Client: The target is the microcin J25-processing protein McjB C-terminal domain-containing protein from Actinomycetes.

Target sequence: MVLEPREPVPLRRRPAALLAVGAARLLVLLPPRRIRRALTLARRGAAPATAEEALAARRAVVALSARCAGEGCLQRSMATALLCRMRGVWPDWCTGVRTSPFRAHAWVEVAGLPIGESHSPGYYHRLMVVPGGGPGGRPGTGPGRREPRAAVTAPGAAAVTGPA

Starting nanobody, numbered sequentially: EVQLVESGGGLVQPGGSLTLSCAASGFFISEYIMAWYRQAPGKKRELVAGINTFGVTTYADSVKGRFTISRDNAKNSVYLQMNSLRAEDTAVYYCAAPTLSYGGSLSLTVYWGQGTLVTVSS

Consultant: Every structure and binding effect discussed here is a computed prediction, not a measurement.

Client: How does L100F/Y102H, in the binder's CDR3, compare with the start?

Consultant: Predicted affinity is lower. In the start, L100 lies against target T95, G96, V97, A104 and L127. Y102 nestles among target P32, I35, L74 and M128 and hydrogen-bonds to T95. The mutant has no reliable pose, so I can only infer that phenylalanine is too bulky or that histidine fills the tyrosine's site poorly.

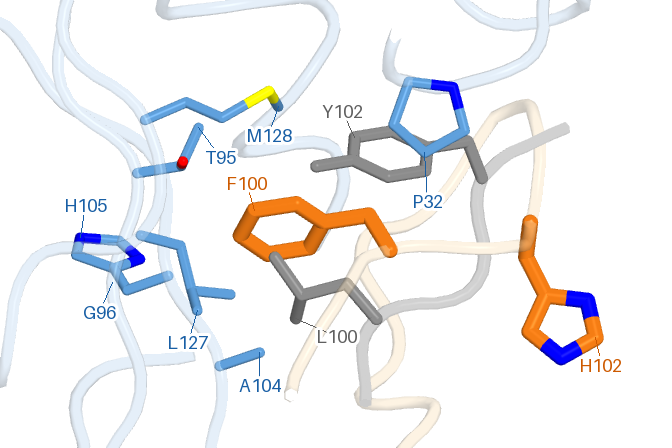
L100F/Y102H near target P32, T95 and L127, with old side chains gray, new ones orange and target residues blue. The close-ups each come from a single predicted structure, whose polar contacts are dashed; the text counts only contacts that most of the models share.

Client: What about Y102F/L106I?

Consultant: It is inferior to the start by the score. Phenylalanine lacks the hydroxyl that probably bonds to target T95. Isoleucine branches closer to the backbone than L106, which fits against target C73, L74 and strand residues A104 to A106. Either change could be responsible, and the new contacts are uncertain.

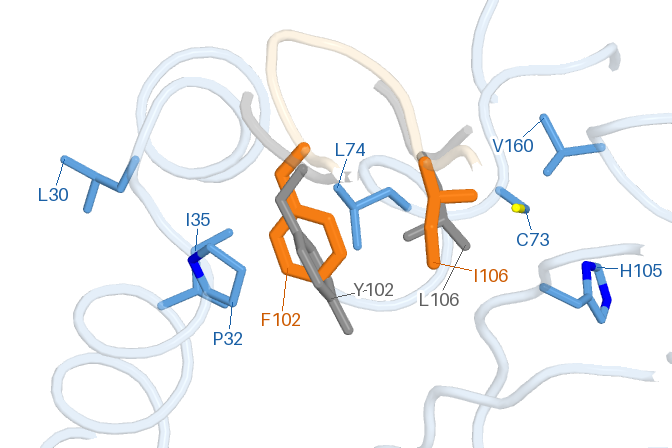
Y102F/L106I beside target P32, I35, L74 and H105.

Client: And F54Y/G104A?

Consultant: This pair has lower predicted affinity. F54, in CDR2, only grazes target H125, while G104, in CDR3, makes a backbone-to-backbone hydrogen bond with target V28. Glycine allows turns that alanine strains, which might matter for that bond, but there is no dependable pose to check.

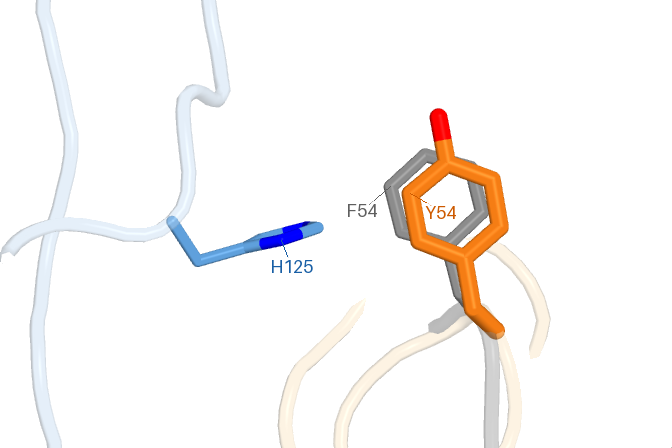
F54Y laid onto the starting pose, beside target H125.

Client: How does E31V/Y102L fare?

Consultant: By the score, it is inferior to the start. E31, in CDR1, just brushes target L127, and valine removes its charge. Leucine at 102 stays hydrophobic but gives up the ring and hydroxyl, plausibly loosening the fit around target P32 and T95. The mutant's placement is unresolved.

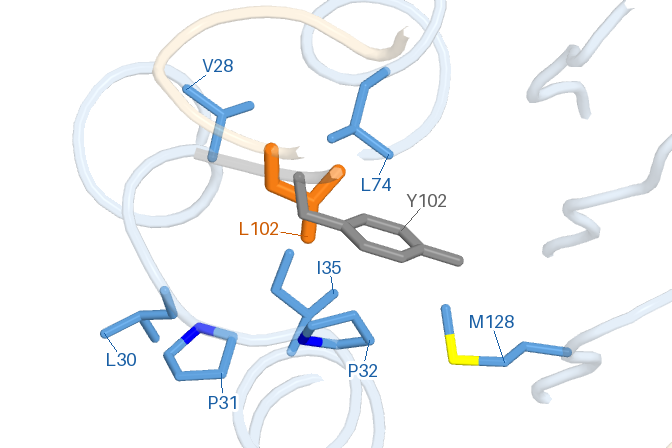
Y102L among target P32, I35, L74 and M128.

Client: What does F54W/L106F do?

Consultant: It lowers predicted affinity. Both side chains grow, one at the edge of the interface near target H125 and the other where leucine already fits between target L74 and A104. Crowding at 106 is a reasonable guess, though no trustworthy pose supports it.

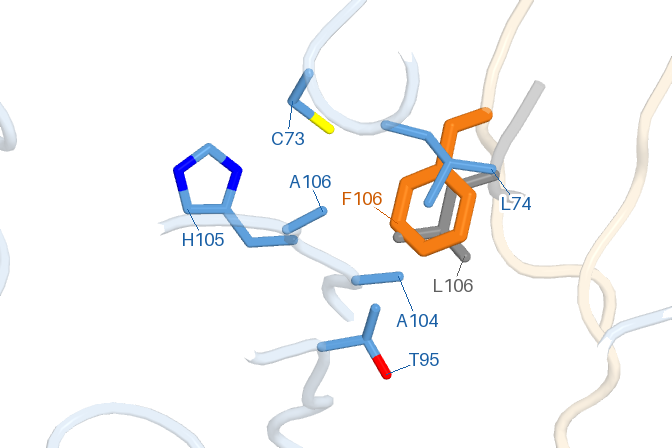
L106F beside target C73, L74, A104 and H105.

Client: And Y102N/L106Y?

Consultant: Predicted affinity is far lower, and the binding geometry is uncertain. Asparagine is short and polar for a site lined by target P32, I35 and M128, while tyrosine brings bulk and a hydroxyl to the leucine's site. Two neighboring hydrophobic contacts may be disrupted at once.

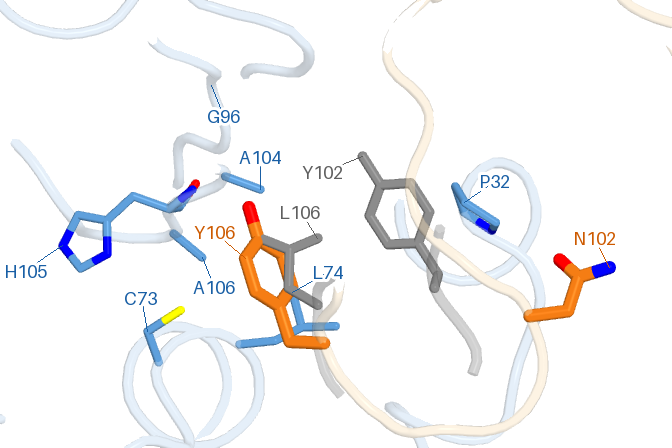
Y102N/L106Y near target P32, C73, L74 and A104.

Client: What happens with I33N alone?

Consultant: The mutant is inferior by the score. I33, in CDR1, rests on target V97, T99 and H125. Asparagine is similar in size, but its amide is costly to shield from water without hydrogen-bond partners. That suggests a preference for a nonpolar side chain, although N33 cannot be placed reliably.

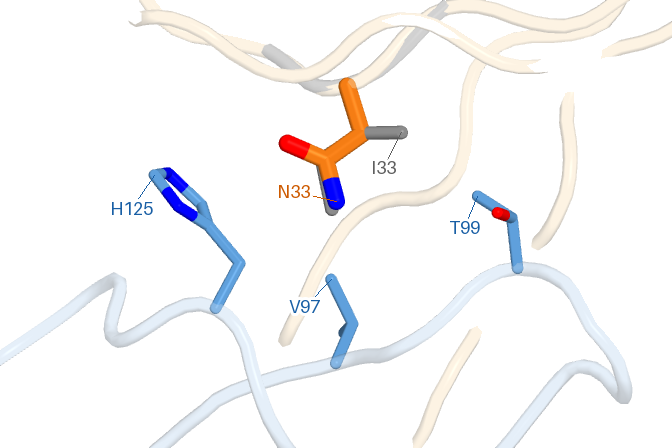
I33N laid onto the starting pose, with target V97, T99 and H125.

Client: How about L100H/S105K?

Consultant: It is far inferior to the start by the score. Histidine puts a polar ring where leucine meets target V97 and L127. Lysine adds length and charge where S105, also in CDR3, only skims target L74. I suspect the lost leucine, but with paired changes and no clear pose, that remains an inference.

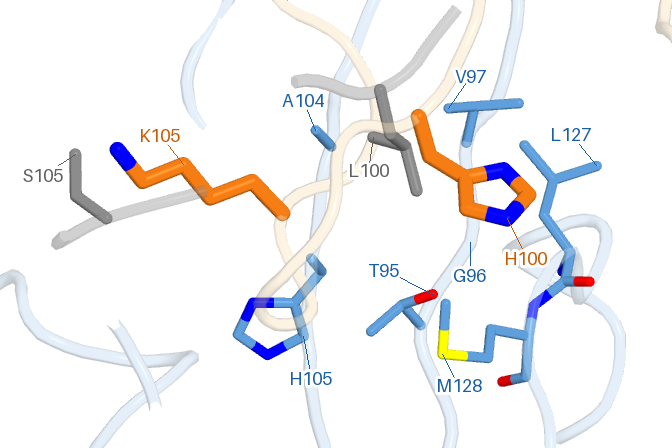
L100H/S105K laid onto the starting pose, near target T95, V97 and L127.

Client: What comes of I29D/P98I?

Consultant: Predicted affinity is far higher, making this the current lead. In CDR3, P98 contacts target F102, whereas I98 reaches both F102 and V97. In CDR1, I29 has no steady contact, and D29 lightly touches target P32. The pose shifts, and binder I33 loses target V97. Isoleucine may cover this hydrophobic patch better, and removing proline may free the loop, but neither change is tested alone.

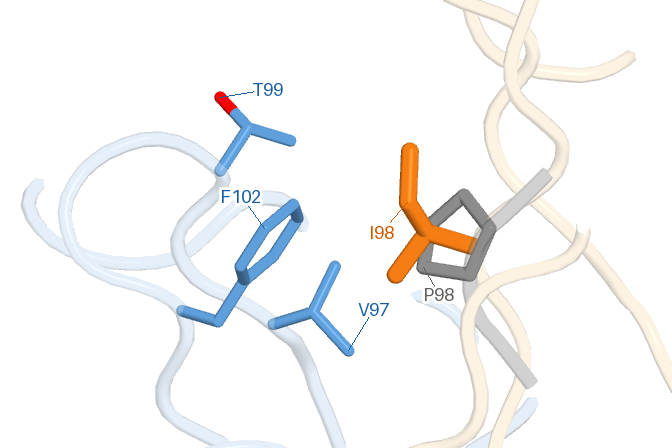
P98I with target V97, T99 and F102, the old binder laid onto the new pose.

Client: Building on that, what does L100Q/L106I give?

Consultant: Much lower predicted affinity than the current lead. In a shifted pose, Q100 keeps leucine's contacts with target V97 and L127 and hydrogen-bonds to T95 and the G96 backbone. L106 contacts target C73, L74, H105 and A106, but I106 reaches only A104 and H105. The new bonds apparently fail to repay the burial of an amide, the reduced packing, or both.

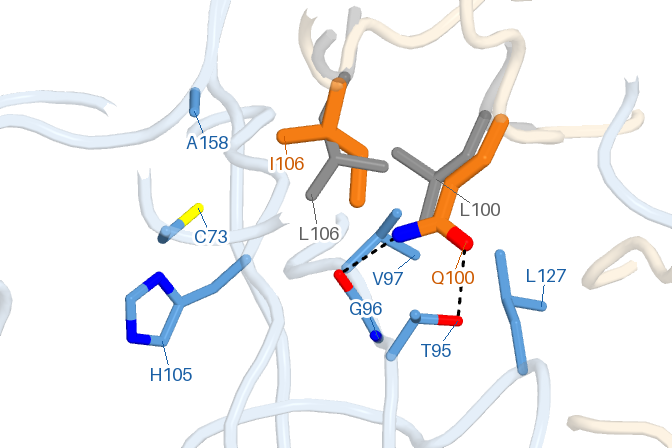
L100Q/L106I beside target C73, T95, G96 and H105.

Client: And L100F by itself?

Consultant: By the score, it is far inferior to the current lead. Here the loss belongs to one position. Leucine fits against the target strands around G96, V97 and L127, while the phenylalanine mutant finds no convincing pose. Both are hydrophobic, so size and shape probably matter too.

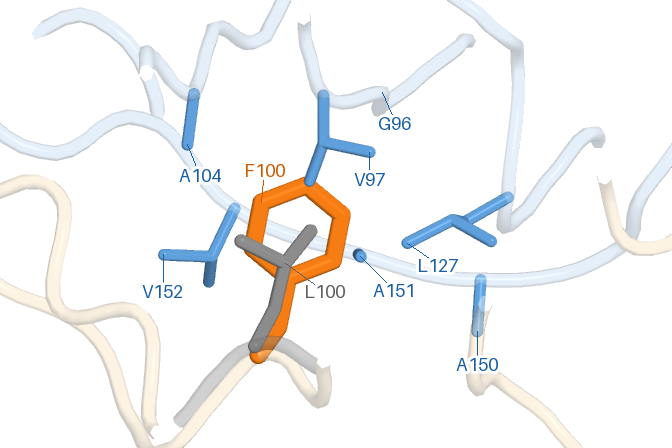
L100F laid onto the current lead's pose, near target G96, V97, A104 and L127.

Client: Where does E31D/S107R land?

Consultant: It is superior by the score and becomes the current lead. Like E31, the shorter D31 forms a salt bridge with target R36 and touches L127, though it drops a contact with R149. Neither serine nor arginine at 107, in CDR3, holds a steady target contact. The pose shifts, but the contacts do not explain the gain.

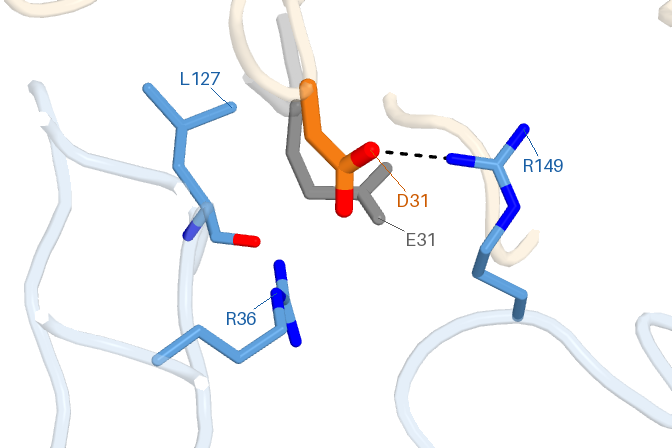
E31D with target R36, L127 and R149, the old binder laid onto the new pose.

Client: What about T58H, in CDR2?

Consultant: Predicted affinity is higher, so this change joins the current lead. T58 touches only target H125. Histidine keeps that contact and also lies against target T99, hydrogen-bonding to it. Elsewhere, binder N52 gains a hydrogen bond to the target's R126 backbone, while L100 loses target T95. The longer, polar side chain seems to span a gap that threonine cannot.

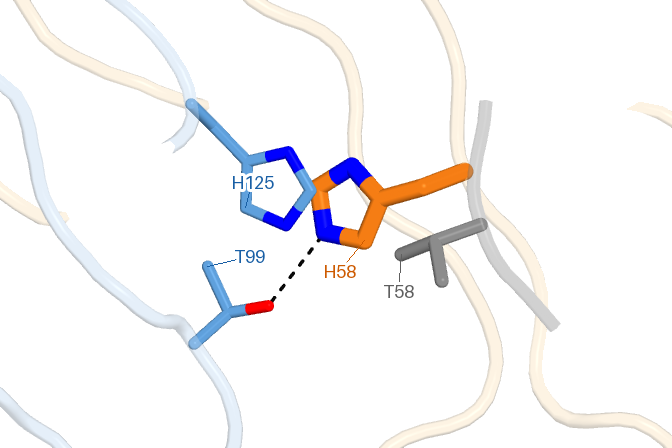
T58H beside target T99 and H125.

Client: How does D31G/L106H do?

Consultant: It is inferior to the current lead by the score. Glycine gives up the salt bridge to target R36. H106 touches target C73 and bonds to the A104 backbone, but loses leucine's packing on L74 and A104 to A106. As the pose moves, binder L100 trades target G96 and V97 for T95, and Y102 loses its hydrogen bond. Either change could contribute.

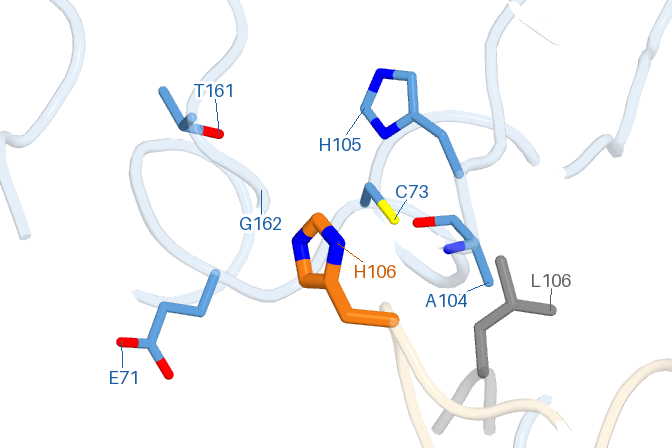
L106H with target C73, A104 and H105, the old binder laid onto the new pose.

Client: And I98R/V110T, both in CDR3?

Consultant: That mutant has far lower predicted affinity. R98 still meets target F102 but loses V97, and T110 lacks valine's contact with F102. The pose shifts, separating the binder's framework Y37 from target T99 and F102. New contacts, including binder F28 against target R33, do not compensate. Charge and polarity probably disturb the hydrophobic cluster around target F102.

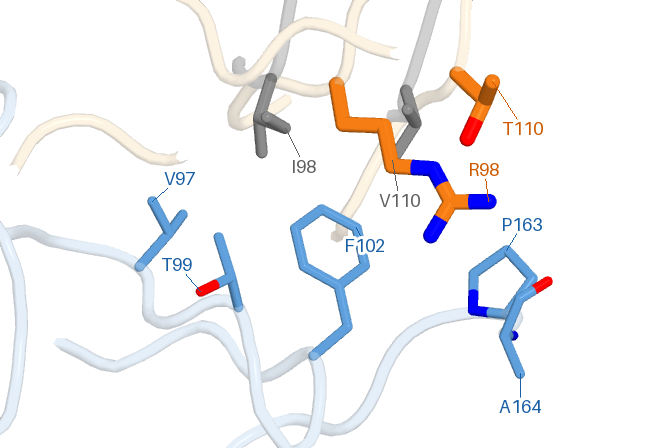
I98R/V110T near target V97, T99 and F102.

Client: What does F54Y do on its own?

Consultant: Predicted affinity is about the same, and the current lead stays. F54 now rests on target L127, V129 and P143, while tyrosine contacts P139 instead. Binder D29 also gains a salt bridge with target R33. The gains and losses may roughly cancel.

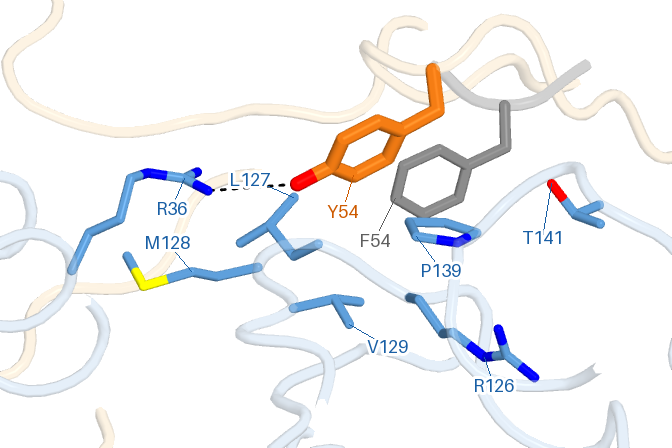
F54Y near target L127, V129 and P139.

Client: Which design is best overall?

Consultant: The one carrying I29D/E31D/T58H/P98I/S107R, whose predicted affinity is far higher than the start's and whose interface is modelled with confidence.

Its sequence is: EVQLVESGGGLVQPGGSLTLSCAASGFFDSDYIMAWYRQAPGKKRELVAGINTFGVTHYADSVKGRFTISRDNAKNSVYLQMNSLRAEDTAVYYCAAITLSYGGSLRLTVYWGQGTLVTVSS

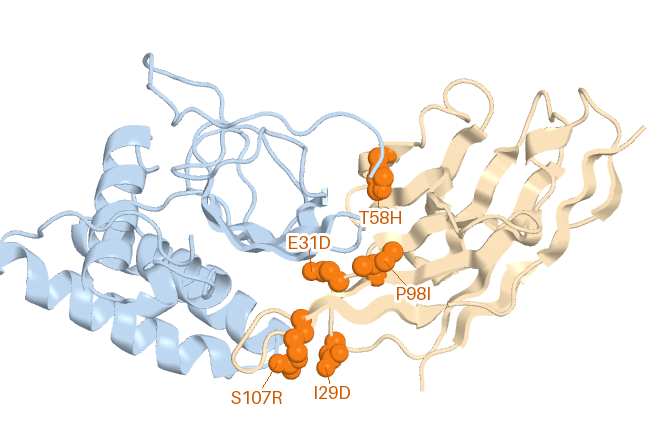
The final complex, with the target pale blue, the binder pale orange and the side chains changed by I29D/E31D/T58H/P98I/S107R as orange spheres.

Client: So what does this target want from a binder?

Consultant: The predictions favor a closely fitted, mostly hydrophobic CDR3. That means leucine at 100 against target G96, V97 and L127, tyrosine at 102 reaching T95, and leucine at 106 against L74 and A104 to A106, with glycine at 104 bonding to the V28 backbone. They also favor surrounding target F102 with binder Y37, I98, L108, V110 and W112, and keeping a nonpolar residue at 33.

Around that core, they favor histidine at 58 for target T99 and probably an acidic residue at 31 for target R36. Position 54 accepts phenylalanine or tyrosine. D29, D31, I98 and R107 arrive in pairs, so their individual value is unresolved.

They argue against phenylalanine at 100 and asparagine at 33. From paired changes, they also disfavor replacing Y102 or L106, or putting polar side chains at 98, 100 or 110. In these models, a new hydrogen bond is no assurance of a gain when it comes at the cost of hydrophobic packing.